Substitutions in a minibinder directed at SecB

An exposed β-strand offers backbone groups that need well-aligned hydrogen-bond partners, while its side chains present a mixture of charged and nonpolar surfaces. A binder faced both demands at this site on the alphaproteobacterial protein-export protein SecB, where a strand bearing aromatic and acidic residues lies near a helix. All structures were modelled, and all binding outcomes were predicted from them rather than measured.

Target sequence: MSDQMSNGAEQQQTSSLPMHVLAQYVKDFSFENPNAPQSLLPNQPQPQVNIGVDVQGQKVGDDIYELTLNLRCEARQGESVAFLVELAYGALFQFPGLPEEHHRPVLMIEGARMIFPFARAIISSATREGGFPPLMINPIDFAELYHRQSAEQAAPQQPPF

Starting 63-residue binder: MVFDDPNFTYTFGVAGFQVEVEARGNRYRIRTRPLSLNRRDVRLVVLLSRRDGRYVLPVEVIR

Structure prediction before any mutation:
Amino acid sequence: MSDQMSNGAEQQQTSSLPMHVLAQYVKDFSFENPNAPQSLLPNQPQPQVNIGVDVQGQKVGDDIYELTLNLRCEARQGESVAFLVELAYGALFQFPGLPEEHHRPVLMIEGARMIFPFARAIISSATREGGFPPLMINPIDFAELYHRQSAEQAAPQQPPF
Amino acid sequence: MVFDDPNFTYTFGVAGFQVEVEARGNRYRIRTRPLSLNRRDVRLVVLLSRRDGRYVLPVEVIR
């Protein structure tokens, strides 16, 4: 029996996505509590939060791509703004061995999935430090977002990469 | 680092990034950019905390 790759033992073949993260960083982040201290009083209604999401990808060097995950969170207590958080979270990627036609969908979908938990944690920490219960953004369907954005940008203009 | 004045701009370098922090009362903004594209496996987390009317700037670099 030549079970060298471990027929009886499951060989853990990690097909790593051909996606390397070179760096992650906060490109732009802002936090505002325009109605403090009233917004922080215990008798305020629970904030209702609206989340805006945008993902941008750009080639920034030889086989290096920057993904930017933009998150905008606006929380309201009735008609009053409790807080506004805006985050542009960036990451640099390479795709060794990946055919070029796959670079943009992998970047915009799998790249976004990879960095989203870190961006979510930053927003959670900032809202907690601002005196609110930590805001935890629900998971985002980045594949659906990519396809929707691509359909809206299907004007006769090629992506920058 | 601690800032007693809630109105400031502070710029510094860390781990191959340039970081700018701006605060105006109850709002703040942080901007960073990489100084090189050839860095390896670095995640820069810059947070600004507000404690007892002061801004505190811890910086976390994860390799």
């Amino acid at each position: 029996m030549s079970d060298q790759m471990s027929n009886g033992a499951e060989q853990q073949q990690t097909s790593s996505l051909p996606m390397h993260v070179l760096a992650q960083y906060v490109k732009d982040f802002s936090f505002e509590n325009p109605n403090a201290p009233q917004s922080l009083l215990p008798n305020q209604p629970q904030p209702q939060v609206n989340i805006g999401v945008d993902v941008q990808g750009q080639k920034v060097g030889d086989d290096i791509y920057e993904l930017t995950l933009n998150l905008r969170c606006e929380a309201r207590q009735g008609e009053s703004v409790a807080f506004l958080v805006e985050l542009a979270y960036g990451a640099l990627f390479q795709f060794p061995g990946l055919p070029e036609e796959h670079h943009r969908p992998v970047l915009m979908i799998e790249g976004a999935r990879m960095i989203f938990p870190f961006a979510r944690a930053i927003i959670s920490s900032a809202t907690r430090e601002g005196g609110f219960p930590p805001l935890m953004i629900n998971p985002i369907d980045f594949a659906e977002l990519y396809h929707r954005q691509s359909a809206e940008q299907a004007a006769p203009q090629q992506p920058p990469f | 680092m601690v800032f007693d004045d809630p109105n400031f701009t502070y710029t510094f370098g860390v781990a191959g990034f340039q970081v700018e922090v701006e605060a105006r009362g109850n709002r703040y903004r942080i901007r960073t950019r990489p100084l090189s594209l050839n860095r390896r496996d670095v995640r820069l987390v810059v947070l600004l905390s507000r404690r007892d009317g002061r801004y505190v700037l811890p910086v976390e670099v994860i390799r």

Each variant was compared with the parent sequence, meaning the best design up to that point. Residues belong to the binder unless assigned to SecB.

The R29H variant, modelled with the target, seemed no different as a binder and was not retained. On binder strand 4, R29 had formed a salt bridge with SecB D28 and rested against SecB S30. Histidine touched both and hydrogen-bonded to the aspartate, suggesting that a polar contact could replace the charge pair.

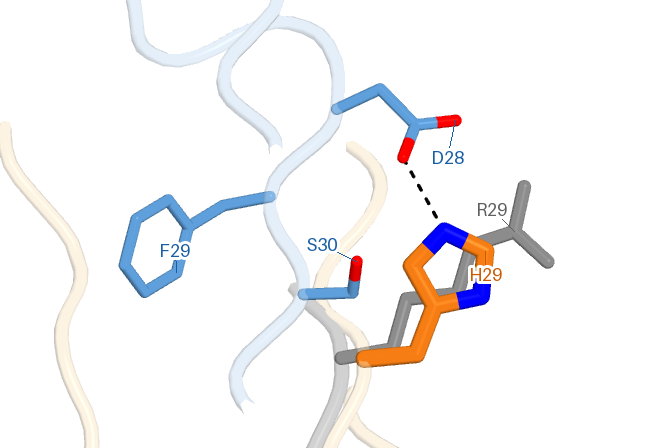
R29H beside SecB D28, F29 and S30, with the old side chain gray, the new one orange and target residues blue. Dashes in these pictures mark polar contacts in a single prediction; the text goes by what most predictions agree on, which may be fewer bonds.

For I30M, R31I, L37R and R51L together, predicted affinity declined. The original residues had contacted SecB F29, D28, V60 and E129, respectively. Removing positive charges near carboxylates or placing one beside a valine may have been costly, but the variant could not be placed reliably and no substitution was isolated.

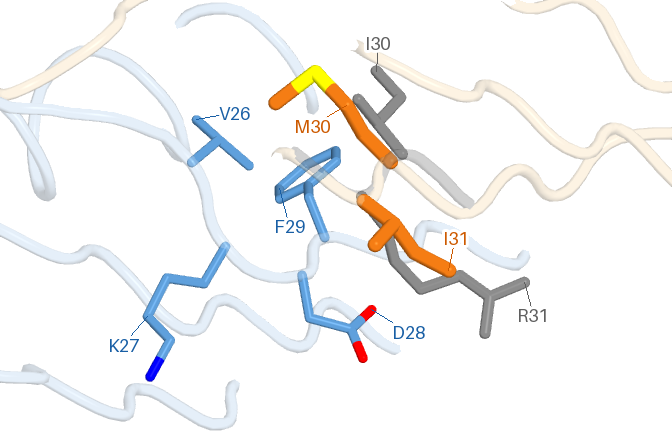
I30M and R31I overlaid on the parent pose, with SecB V26 to F29.

With R27H, T32V, P34E and R40W, computed affinity decreased. R27 had lain against SecB E32 and P34 against SecB Y25, while R40 grazed SecB L22. T32 had hydrogen-bonded to the backbone of SecB V26 through a hydroxyl that valine lacks. That loss was one possible cause, although the new binding geometry was uncertain.

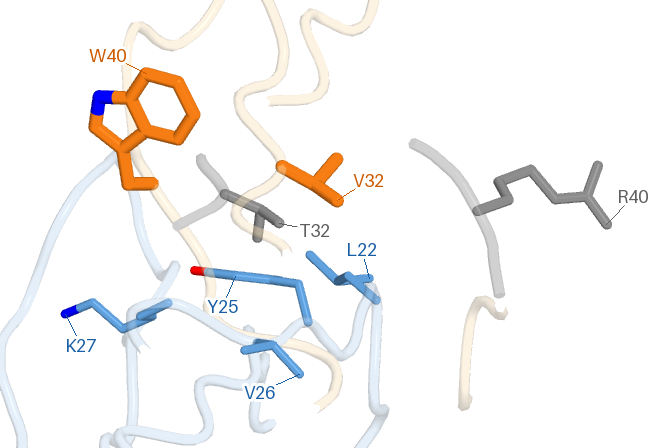
T32V and R40W overlaid on the parent pose, with SecB L22, Y25, V26 and K27.

The N26H variant underperformed the parent sequence in predicted binding. Loop residue N26 had shared a backbone hydrogen bond with SecB N33. Histidine could in principle do the same, and without a dependable pose the contacts did not explain the decline.

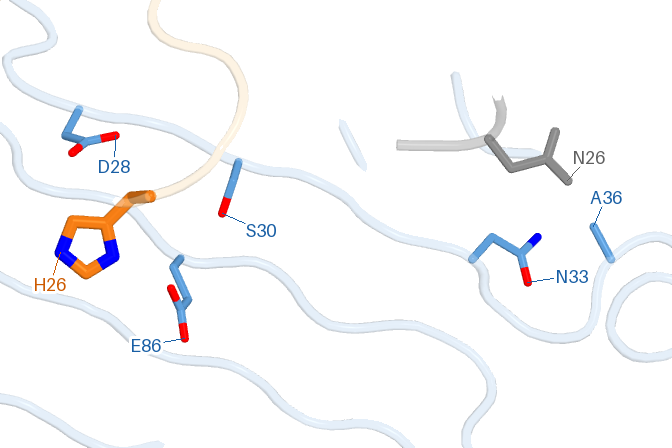
N26H overlaid on the parent pose, with SecB D28, S30, N33, A36 and E86.

The modelled R51Y variant appeared to be a weaker binder. R51, on strand 5, had formed a salt bridge with E129 on the SecB helix. The variant's placement was uncertain, but neutral tyrosine cannot supply that charge pair, which plausibly accounted for the loss.

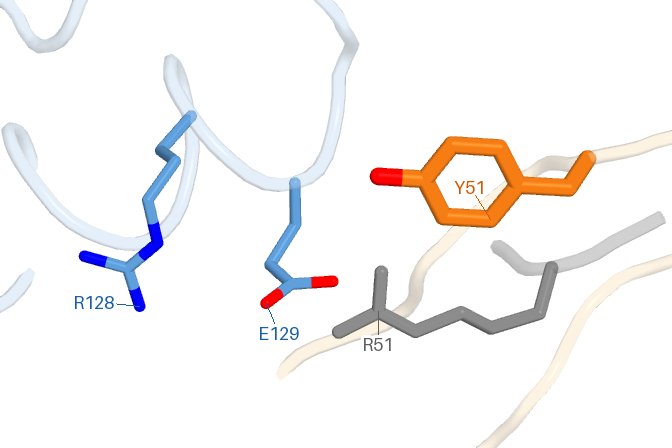
R51Y with SecB R128 and E129.

The prediction for R29W, R31N, T32I and R50N was a decline in affinity. These substitutions removed the T32 hydroxyl, arginines contacting SecB D28, and an arginine skimming SecB E129. Poorer polar complementarity was a reasonable inference, though no reliable complex emerged to support it.

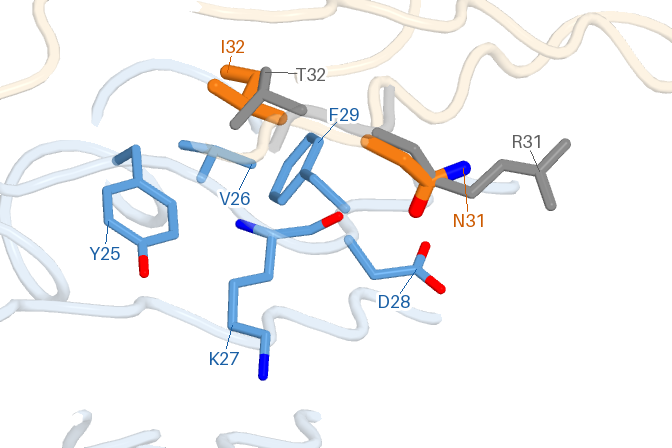
T32I and R31N overlaid on the parent pose, with SecB Y25 to F29.

After L37Y, expected affinity held, and the parent sequence was kept. Loop residue L37 had made a nonpolar contact with SecB V60. A tyrosine ring might serve similarly, but its position could not be established.

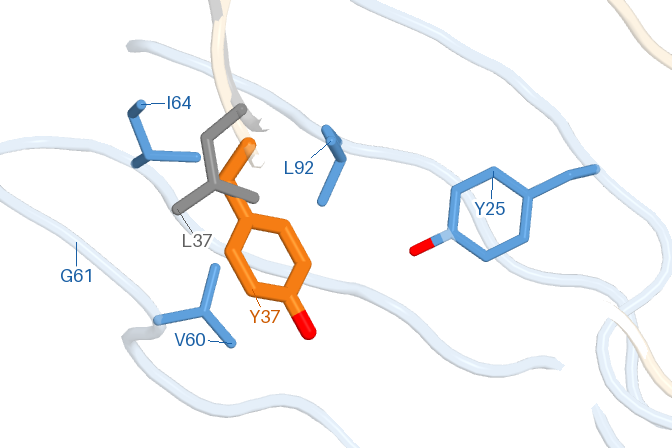
L37Y with SecB Y25, V60, G61, I64 and L92.

The R40D variant paralleled the parent sequence in computed binding and was not adopted. Either side chain only brushed SecB L22, although neighbouring R39 gained contact with SecB A23. Tolerance of a charge reversal suggested that this loop side chain contributed little.

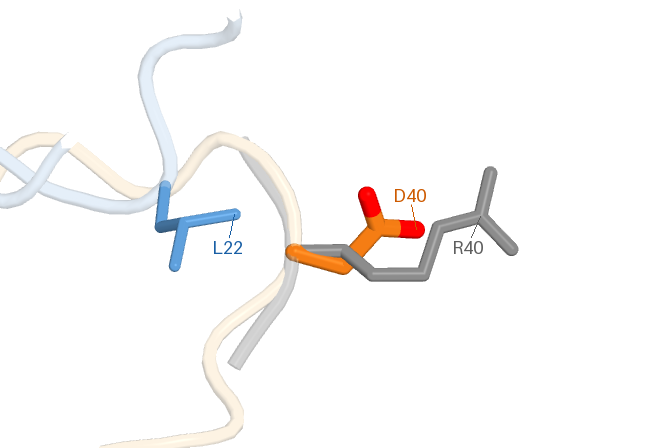
R40D with SecB L22.

The I30S variant, modelled in the complex, seemed a stronger binder and became the parent sequence. Serine kept the backbone hydrogen bond to SecB F29 but gave up packing against it. T32 shifted its packing from SecB V26 to Y25, L37 reached SecB I64, and R39 met SecB A23, while S49 drew away from SecB E129. The benefit may have come from this resettling of the interface.

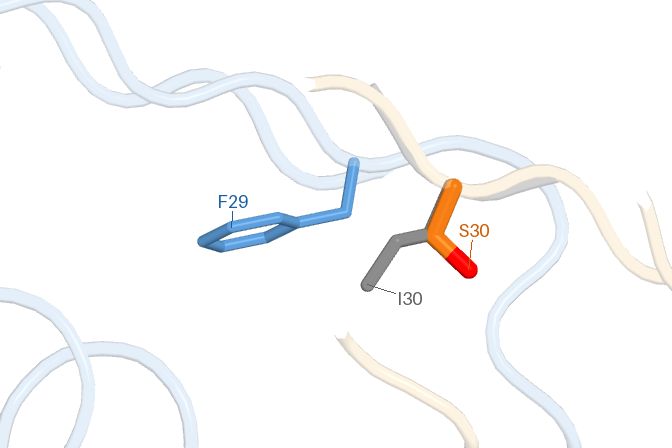
I30S with SecB F29.

For S30I with D41Y, predicted affinity fell below that of the new parent. Isoleucine again lay against SecB F29. Y41 touched SecB V21 and A23 and hydrogen-bonded to SecB Q24, but lacked the backbone bond that D41 had made to SecB L22. T32 lost its main-chain pairing with SecB V26, and both T32 and P34 parted from SecB Y25. The new contacts apparently did not compensate.

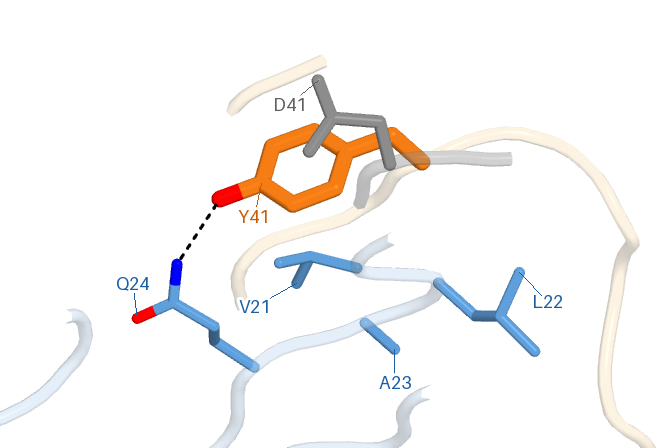
D41Y with SecB V21, L22, A23 and Q24.

As a result of G13E, computed affinity increased, and the substitution was carried forward. Neither residue at this strand 2 position touched SecB consistently, so contacts did not explain the gain. Glycine generally suits β-strands poorly, and replacing it may have steadied the fold.

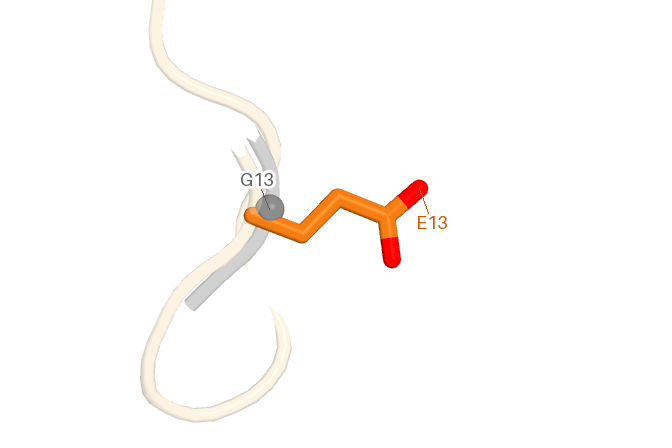
G13E, with no target residue close enough to be drawn.

The variant combining R29H, S30M, T32I and L44Q greatly underperformed the parent sequence in predicted binding. It had no trustworthy pose. The replaced residues had run along the SecB strand, with R29 bridging to its D28 and the others bonding to its backbone at F29, V26, K27 and Q24. R29H alone had been tolerated earlier, which cast suspicion on the other substitutions or the combination.

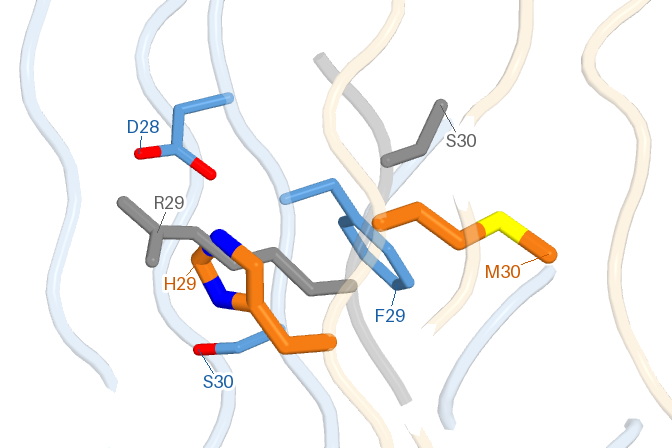
R29H and S30M with SecB D28, F29 and S30.

The modelled variant with R39L and S49A appeared to bind more strongly and became the parent sequence. L39 kept the loop contact with SecB A23, and A49, like serine, only grazed SecB E129. V42 also met SecB A23, and the salt bridge from R51 to SecB E129 reappeared. Leucine may suit the target's alanine better than arginine did, but neither substitution was tested alone.

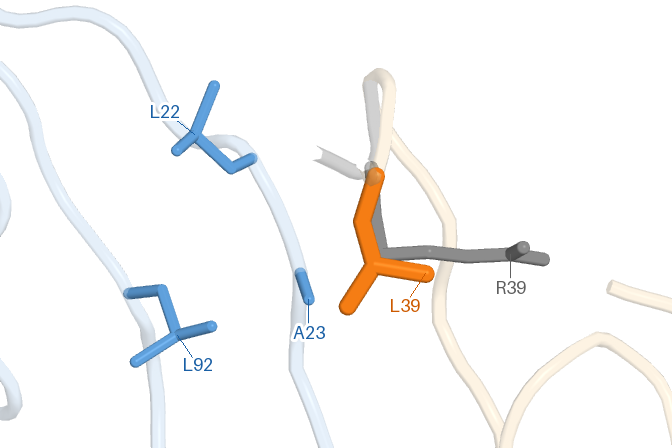
R39L with SecB L22, A23 and L92.

The prediction for D41G was a steep decline in affinity. The binder shifted, positions 41 and 42 lost their backbone bonds to SecB L22, and T32 and L37 separated from SecB Y25 and V60, respectively. In this sequence context, glycine's flexibility may have loosened the loop leading into strand 5.

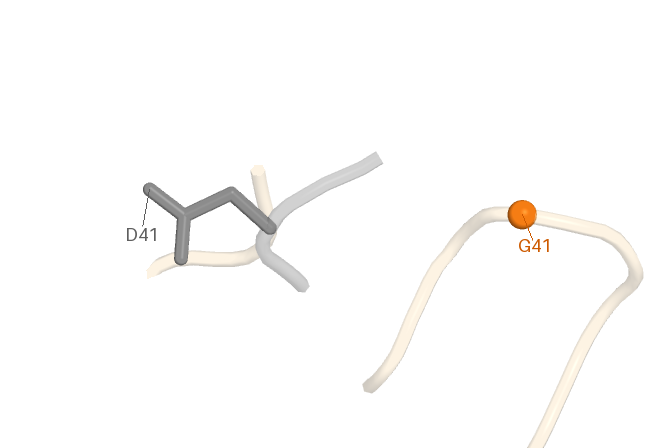
D41G, with the old binder overlaid on the new pose and no target residue close enough to be drawn.

With S30I, D41G, L48F and P58L, expected affinity increased, and all were retained. This time G41 preserved the backbone bond to SecB L22. I30 regained packing against SecB F29, N26 bonded again to SecB N33, and L44 added a backbone bond to SecB V26 and contact with SecB Y25. Meanwhile, T32 lost its main-chain pairing with SecB V26, and T32 and P34 left SecB Y25. F48 made only glancing contact with SecB E129, where leucine had made no consistent contact, and position 58 stayed off the interface. Because D41G alone had been harmful, the accompanying substitutions presumably compensated, though none could be singled out.

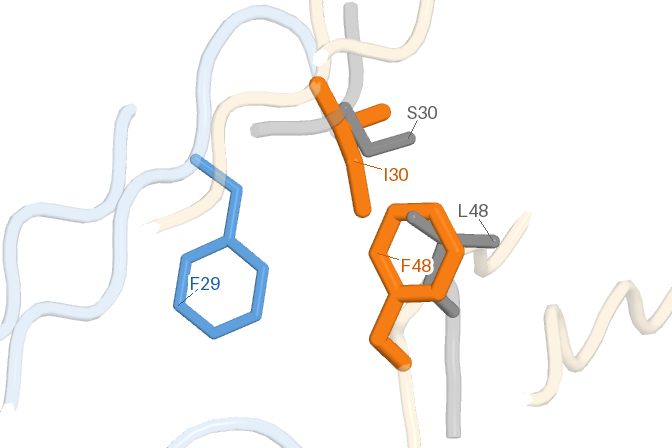
S30I and L48F with SecB F29.

The variant with R40Y and L44Y fell far short of the parent sequence in computed binding. Position 40 remained marginal beside SecB L22. Y44 still touched SecB Y25 but lost the backbone bonds to SecB Q24 and V26. V42 lost its bond to SecB Q24, and L37 and V45 left SecB V60 and I122, although L47 gained contacts with SecB S125 and E129. The bulkier residue at 44 may have pried the strands apart.

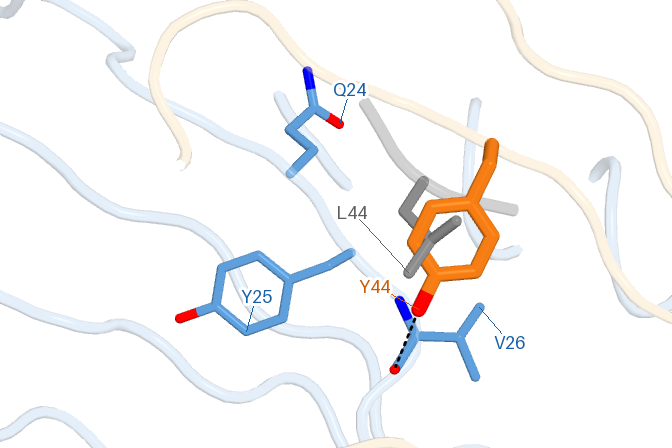
L44Y with SecB Q24, Y25 and V26.

The best design overall carried G13E, R39L, D41G, L48F, S49A and P58L, with position 30 back at isoleucine. Its interface was modelled with confidence, and it was predicted to bind far better than the starting design.

Final sequence: MVFDDPNFTYTFEVAGFQVEVEARGNRYRIRTRPLSLNLRGVRLVVLFARRDGRYVLLVEVIR

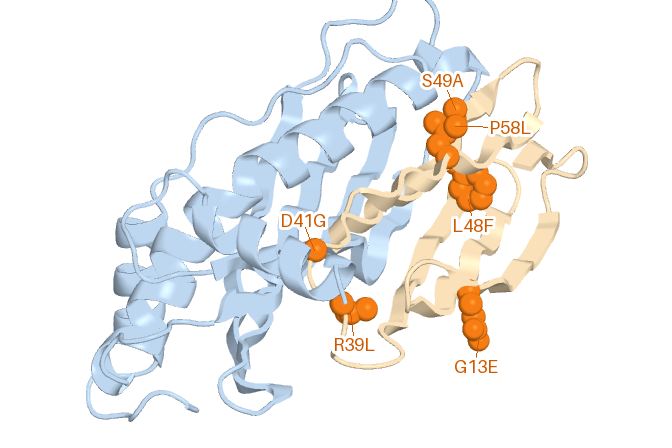
The final complex, with SecB pale blue, the binder pale orange and side chains that differ from the start as orange spheres.

Overall, the predictions favored backbone pairing along SecB L22 to N33, supplied by binder positions 26, 28, 30, 32, 41, 42 and 44. Around it, they favored nonpolar or aromatic side chains: F17 and L44 against SecB Y25, Y28 and L47 against SecB F29, and L37, L39 and V45 against SecB V60, A23 and I122, respectively. Arginine at 51 suited SecB E129, and arginine or histidine at 29 suited SecB D28. Serine or isoleucine at 30 and glycine at 41 depended on context, while glutamate was preferred to glycine at 13, outside the interface. The predictions disfavored histidine at 26 and loss of the charge at 51. On evidence from combined substitutions only, they also disfavored replacing T32 with a nonpolar residue, placing tyrosine at 41, or exchanging L44 for glutamine or tyrosine.